# Exploring a minibinder for a DUF1826 protein

The target is a DUF1826 domain-containing protein from Acetobacteraceae.

Target sequence: MPNVTPSDACLTRREIQLLVDCKPVRAPGHAMAMSRRVLPDRLRQAAHRHLATGPRLIVARGTFASIDTAVRQAFTAETQMLLEDMRILAQTFQSISGHDALRVRLERVVSDSCRKFHVDCVDLRLLCTYCGPGVQWTRDEGRTIAEAEPGAVVFLKGRCAPNWREDDTLRHRSPPLSVLPEGDRMRLLLTVDAADACGASADEPLVIAA

Starting binder: LLDRLRFLDDILKVLNDPALGGDPQVIRSLVQIAETGRIDPADRARLSPAGRAALDAFARRYREAMRR

Here is the predicted structure of the unmutated complex.
């Protein structure tokens, strides 16, 4: 048999591990799932390059294909590996969530935008922090706080999920950046939601902002 | 593309099947298919008949897509 060659359809061990680790979020009683990743050097470098010289904010909605086409212009040869990872994570979210249309947000975060532990008003949300501290969560009202490492993929069930339980104790927040040295107070955060996620305008245009 | 999403959906279907998804041999075989296009014969021998049928079919579709 000829060797399998890389293509847009190519899968890797890590992508299968994403599915294995994260599919439980759809099960009853599971408010969260996470897959830890060690980012390859080329991806880590692409993320840092994007943080330094790329747009501050990218937001796109639609089918995966339309999002992919729309956001391509925001990436360079030096940041291509970041775009490739975003494709992988968006498709993983689409497969696990079952949504046909998505909202993808890649943002340089420089402030403490969500200080309180909360549950989102969505069906399901994927978070990945490529640079800087990751999402924090607690199951005991803040007595024990966990934090995602850079590159980890976190799925969070939201209040609108069909099997959300009102007595679930898991809550999450943005990490407080103010506790870091001033030069380290930034994150490169990917968020993937359904296209009609809470607070999102269904007709909001493509945003690429410096 | 559509092919990649279809493969993710196929893998999820296998992982969510109660007869298949809890078997470590199924996960090992899926990784082998992704990396090589085929299942190691020793690992394939450890799969249930249903597991072999499902994963052989997936591997064939995956190899066909990679050739294009």
């Amino acid at each position: 048999m000829p060797n399998v060659t890389p293509s847009d359809a190519c899968l890797t061990r890590r992508e299968i591990q994403l599915l294995v680790d994260c599919k439980p979020v759809r099960a009853p009683g599971h408010a969260m799932a996470m897959s830890r990743r060690v980012l390859p050097d080329r991806l880590r470098q692409a993320a840092h390059r994007h943080l330094a010289t790329g747009p501050r904010l990218i937001v796109a909605r639609g089918t995966f294909a339309s999002i992919d086409t729309a956001v391509r212009q925001a990436f360079t040869a030096e940041t291509q590996m970041l775009l490739e990872d975003m494709r992988i994570l968006a498709q993983t979210f689409q497969s696990i969530s079952g949504h046909d249309a998505l909202r993808v947000r890649l943002e340089r975060v420089v402030s403490d935008s969500c200080r309180k532990f909360h549950v989102d008003c969505v069906d399901l949300r994927l978070l990945c922090t490529y640079c800087g501290p990751g999402v924090q969560w607690t199951r005991d009202e803040g007595r024990t706080i966990a934090e995602a490492e850079p590159g980890a993929v976190v799925f969070l069930k939201g209040r609108c999920a069909p099997n959300w339980r009102e007595d679930d104790t898991l809550r999450h927040r943005s990490p407080p950046l103010s506790v870091l040295p001033e030069g380290d107070r930034m994150r490169l955060l990917l968020t993937v939601d359904a296209a009609d996620a809470c607070g999102a305008s269904a007709d909001e245009p493509l945003v690429i902002a410096a | 593309l559509l092919d990649r999403l279809r493969f993710l959906d196929d893998i999820l279907k296998v992982l969510n099947d109660p007869a298949l998804g809890g078997d470590p041999q199924v996960i090992r075989s899926l990784v082998q298919i992704a990396e090589t296009g085929r299942i190691d014969p020793a690992d394939r021998a450890r799969l249930s008949p249903a597991g072999r049928a499902a994963l052989d079919a997936f591997a064939r579709r995956y190899r066909e897509a990679m050739r294009r």

All structures and effects on binding here are computed predictions, not measurements.

## L12Y+L15F+N16D

Problem: In binder helix 1, Leu12 touches the target's Lys23 and Ser95, Leu15 its Leu19, Val20 and Lys23, and Asn16 grazes that lysine. Would dropping L12Y+L15F+N16D mean missing a better binder?

Solution: No, predicted binding declines sharply. No reliable placement emerges; perhaps two aromatic rings crowd the target helix.

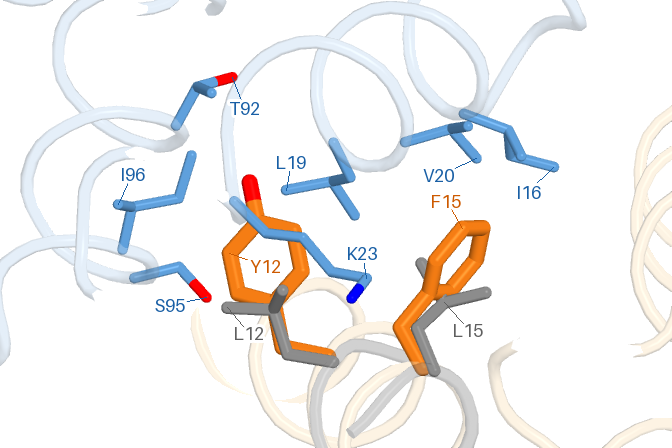
L12Y and L15F overlaid on the earlier pose near target Leu19 and Lys23, with old side chains gray, new ones orange and target residues blue. In every panel, a dashed line is a polar contact in that particular model; the discussion ignores those that don't recur across predictions.

## L5Y

Problem: Leu5, in binder helix 1, rests against target Gln94. Does L5Y hurt binding?

Solution: Yes, it is predicted to hurt badly. Tyr5 lies against target Gln91, while binder Arg4 loses its packing and hydrogen bond there, suggesting that the ring displaces the arginine.

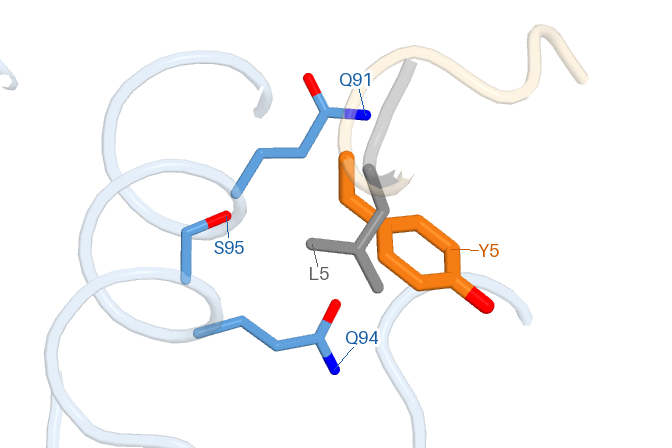
L5Y beside target Gln91, Gln94 and Ser95.

## L30V+V31A+E35A

Problem: In binder helix 2, Leu30 grazes target Ile16, Val31 touches target Arg13 and Ile16, and Glu35 forms a salt bridge with that arginine. Would you keep L30V+V31A+E35A or drop it?

Solution: Drop it; modelled binding suffers greatly, leaving the pose uncertain. The shorter side chains probably sacrifice both packing and charge pairing.

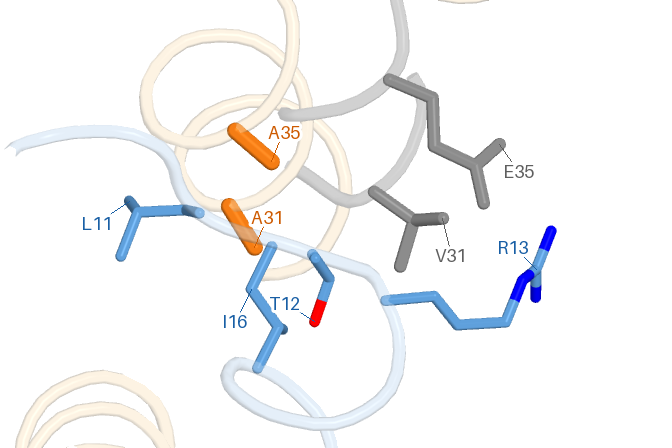
V31A and E35A overlaid on the earlier pose near target Arg13 and Ile16.

## Y62H

Problem: Tyr62, in binder helix 4, rests on target Leu11 and hydrogen-bonds to its backbone. Would skipping Y62H cost us a better binder?

Solution: No, expected binding falls steeply. His62 touches target Cys10 instead, and binder Ala34 also loses target Leu11. Histidine may be too short to make tyrosine's backbone bond.

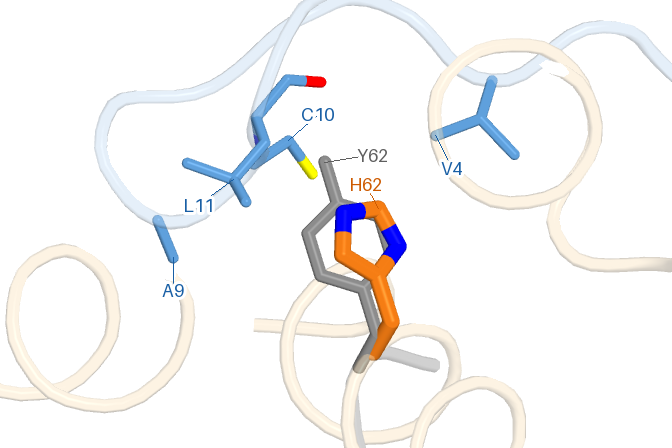
Y62H beside target Cys10 and Leu11.

## F7L

Problem: Phe7, in binder helix 1, also touches target Leu11. Does F7L hurt binding?

Solution: No, it is predicted to help, and this becomes the best design so far. Leu7 touches target Ala9, while binder Met66 loses target Val4. A smaller side chain may fit this target loop better, though the contacts do not clearly explain the gain.

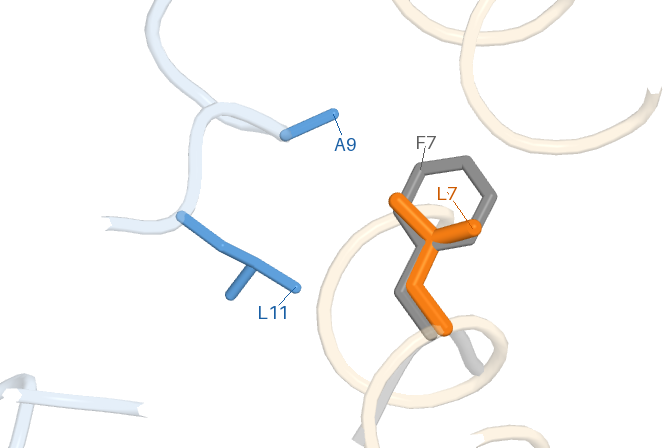
F7L beside target Ala9 and Leu11.

## R4F

Problem: Arg4, in binder helix 1, touches the target's Asp8, Leu11 and Gln91, hydrogen-bonds to that glutamine and forms a salt bridge with target Glu15. Would you keep R4F?

Solution: Drop it; predicted binding suffers severely, with no dependable pose. The likely reason is that phenylalanine offers neither a charge nor a side-chain hydrogen bond donor.

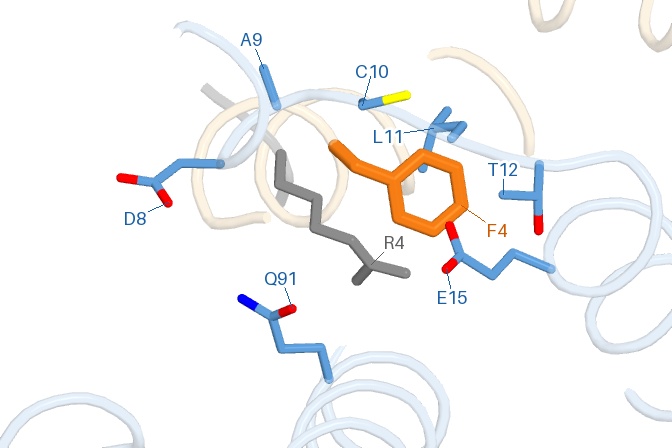
R4F overlaid on the earlier pose near target Glu15 and Gln91.

## R4E+L5N+I27L

Problem: Binder Arg4 pairs with target Glu15, Leu5 now touches target Gln91 and Gln94, and Ile27, in helix 2, meets target Val20. Would dropping R4E+L5N+I27L mean missing a better binder?

Solution: No, computed binding declines sharply, and the placement is unresolved. Repulsion between binder Glu4 and target Glu15 is plausible, but the other substitutions may contribute.

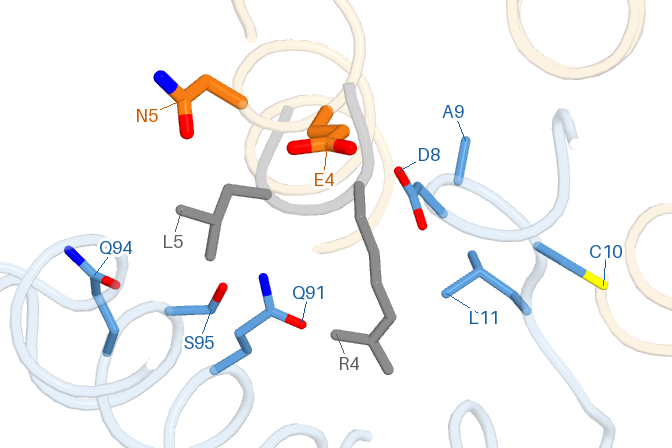
R4E and L5N overlaid on the earlier pose near target Leu11, Gln91 and Gln94.

## Y62F+M66W

Problem: In binder helix 4, Tyr62 bonds to the backbone of target Leu11, and Met66 touches target Ala9 and Cys10. Does Y62F+M66W hurt binding?

Solution: Yes, predicted binding is far worse, with no convincing pose. Losing the hydrogen-bonding hydroxyl while adding bulk may unseat the helix from the target loop.

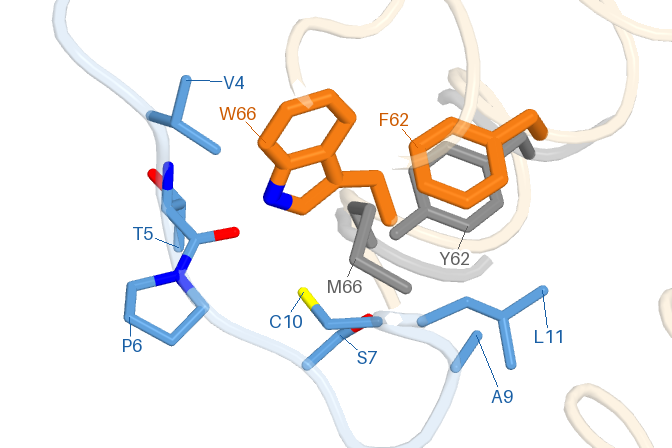
Y62F+M66W near target Ala9, Cys10 and Leu11.

## L2A+L5Q

Problem: In binder helix 1, Leu2 has no consistent target contact, while Leu5 touches target Gln91 and Gln94. Would you keep L2A+L5Q or drop it?

Solution: Keep it; modelled binding improves, and both substitutions join F7L. Gln5 retains the packing and hydrogen-bonds to the target's Gln94, Ser95 and Gln91 backbone, while Ala2 stays unengaged. Glutamine probably suits this polar patch, though its effect is not isolated.

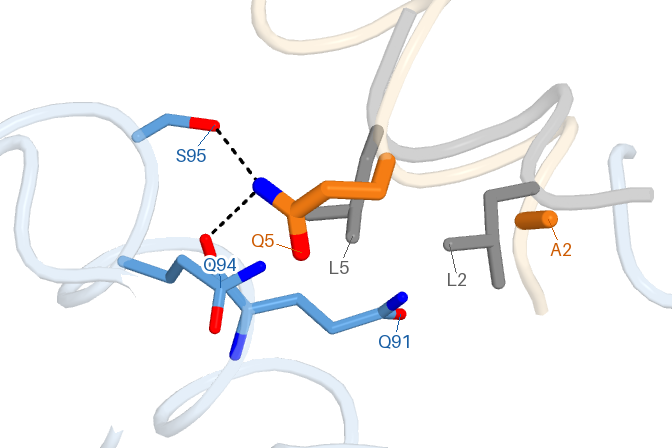
L2A+L5Q with target Gln91, Gln94 and Ser95.

## Q5S+I27L

Problem: Binder Gln5 bonds to that polar patch, and binder Ile27 touches target Val20. Would skipping Q5S+I27L cost us a better binder?

Solution: No, predicted binding drops steeply. Ser5 keeps only a hydrogen bond to target Gln94, and Leu27 merely brushes target Ile16 and Val20. Serine's short reach, leucine's different branching or both could be responsible.

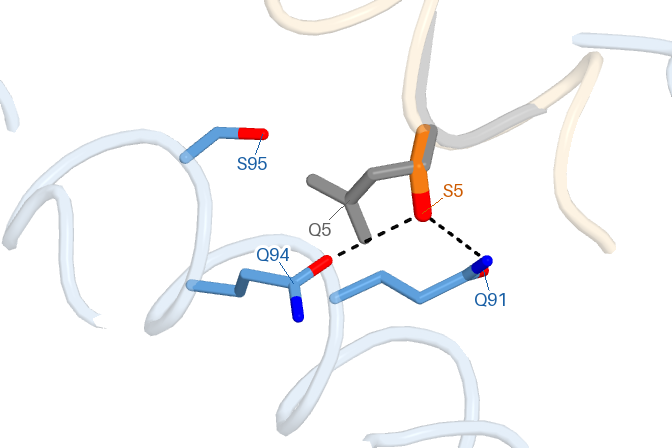
Q5S beside target Gln91, Gln94 and Ser95.

## L12Y+V31R+Y62F

Problem: Binder Leu12 touches the target's Lys23, Ser95 and Ile96, Val31 its Arg13 and Ile16, and Tyr62 its Leu11. Does L12Y+V31R+Y62F hurt binding?

Solution: Yes, it is expected to hurt greatly, and no trustworthy pose appears. Binder Arg31 may repel target Arg13, while Phe62 lacks the hydroxyl for the backbone bond.

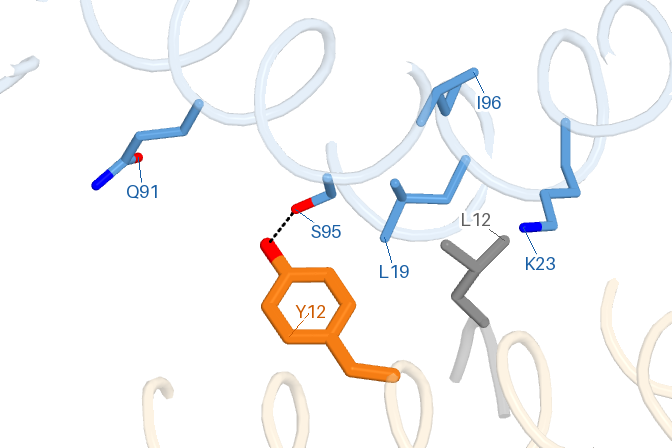
L12Y near target Lys23, Ser95 and Ile96.

## N16W+M66W

Problem: Binder Asn16 grazes target Lys23, and binder Met66 lies against target Ala9 and Cys10. Would you keep N16W+M66W?

Solution: Drop it; predicted binding suffers. Trp16 reaches target Lys23, Arg26 and Ile96, while Trp66 touches target Val4 and Cys10. The contacts leave the decline unexplained: touching more of the target need not help.

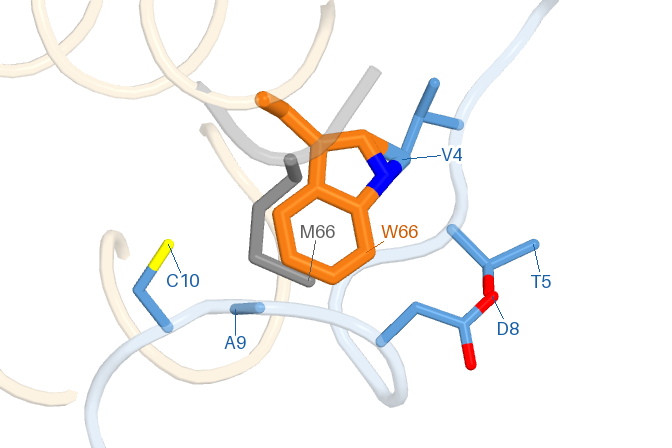
M66W near target Val4, Ala9 and Cys10.

## L12Y

Problem: Binder Leu12 sits among target Lys23, Ser95 and Ile96. Would passing over L12Y on its own mean missing a better binder?

Solution: No, computed binding declines. Tyr12 keeps those neighbours and hydrogen-bonds to the backbone of target Ile96, but binder Gln5 loses its bond to target Gln94. The rigid ring may fit awkwardly despite the new bond.

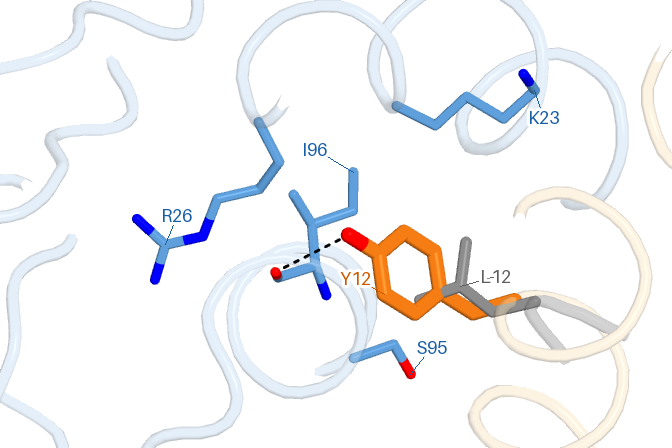
L12Y beside target Lys23, Arg26, Ser95 and Ile96.

## R4M

Problem: Binder Arg4 engages target Glu15, Gln91 and Leu11, and now also bonds to the backbone of target Cys10. Does R4M hurt binding?

Solution: Yes, predicted binding is much worse. Met4 still touches target Leu11 and Gln91, but the salt bridge and hydrogen bonds disappear. Packing alone appears insufficient here.

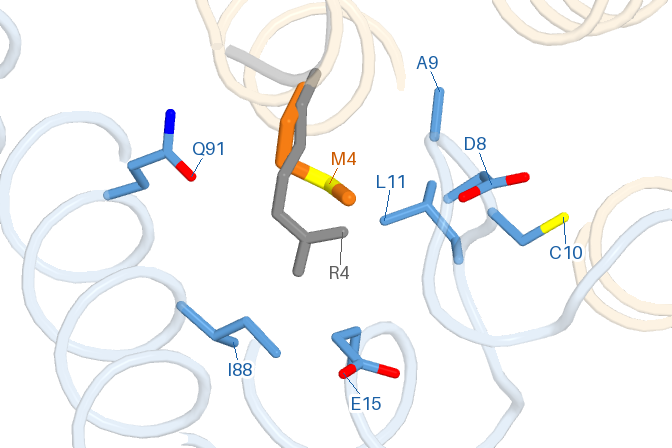
R4M near target Cys10, Leu11, Glu15 and Gln91.

## R4K+L8F+L15Y

Problem: Along binder helix 1, Arg4 pairs with the target's Glu15, Leu8 touches its Leu11 and Gln91, and Leu15 its Leu19, Val20 and Lys23. Would you keep R4K+L8F+L15Y?

Solution: Drop it; modelled binding suffers heavily, without a reliable pose. Lysine preserves the charge but may miss arginine's hydrogen bonds, and the rings may crowd the interface.

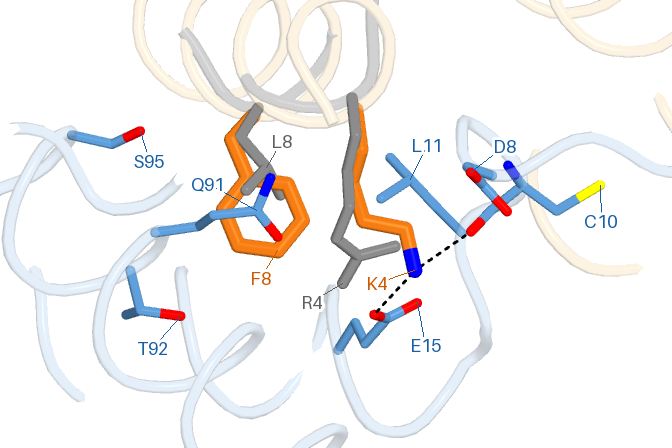
R4K and L8F near target Leu11, Glu15 and Gln91.

## N16M+M66A

Problem: Binder Asn16 only brushes target Lys23, while binder Met66 touches target Ala9 and Cys10. Would dropping N16M+M66A mean missing a better binder?

Solution: No, it is predicted to bind about the same, so the best design so far stands. Met16 meets target Lys23 and Arg26, while Ala66 scarcely reaches target Val4 and Cys10. Gains and losses may cancel, or both may be minor.

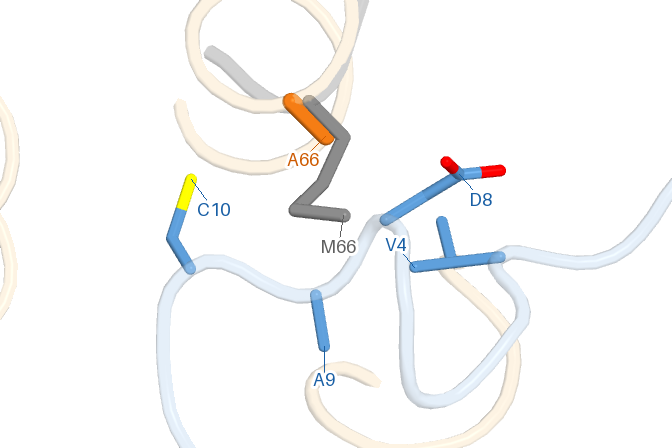
M66A near target Val4, Ala9 and Cys10.

## L12M+R28E+A34V

Problem: Binder Leu12 touches target Lys23, Ser95 and Ile96. In binder helix 2, Arg28 lacks a lasting target contact and Ala34 meets target Leu11. Does L12M+R28E+A34V hurt binding?

Solution: No, it is predicted to help, and all three are kept. Met12 adds target Leu19, Glu28 forms a salt bridge with target Arg13, and Val34 adds target Thr12 and Ile16. Fuller packing and complementary charge probably outweigh binder Gln5's lost bond to target Gln94, though no substitution earns the credit alone.

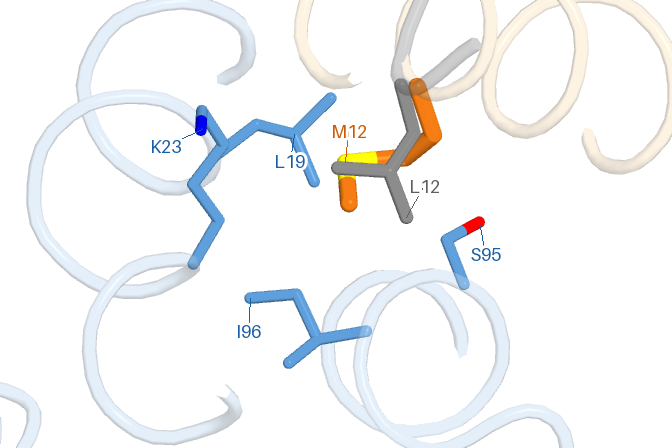
L12M beside target Leu19, Lys23, Ser95 and Ile96.

## What this target wants

The best design overall carries L2A+L5Q+F7L+L12M+R28E+A34V. Its interface is confidently modelled, and its predicted binding is far better than the starting binder's.

Final binder: LADRQRLLDDIMKVLNDPALGGDPQVIESLVQIVETGRIDPADRARLSPAGRAALDAFARRYREAMRR

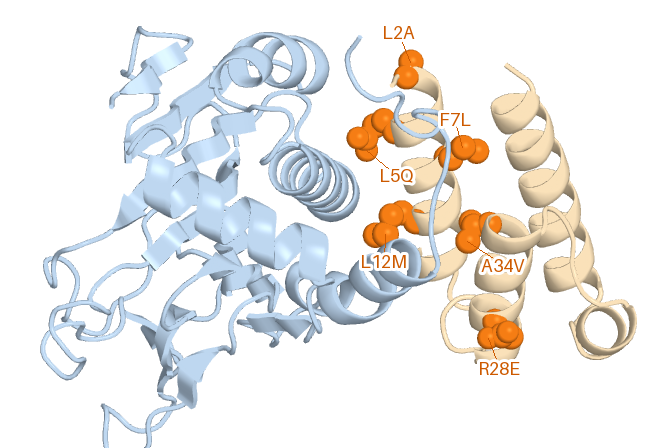
The final complex, with the target pale blue, the binder pale orange and substituted side chains as orange spheres.

The predictions favor a polar start to binder helix 1: Arg4 for target Glu15 and Gln91, and Gln5 for the patch around target Gln94. Further along, they favor nonaromatic hydrophobic side chains, with binder Leu7 and Leu8 followed by Ile11, Met12 and Leu15 around target Leu19.

On binder helix 2, they favor Ile27, Val31 and Val34 for packing, with Glu28 and Glu35 complementing target Arg13. On helix 4, they favor Tyr62, whose hydroxyl can reach the backbone of target Leu11.

They argue against replacing binder Arg4 or Tyr62, or placing tyrosine at positions 5 or 12. Rings at positions 8 and 15, tryptophans at 16 and 66, and trimming helix 2 side chains also look unfavorable, although that evidence comes only from combined substitutions.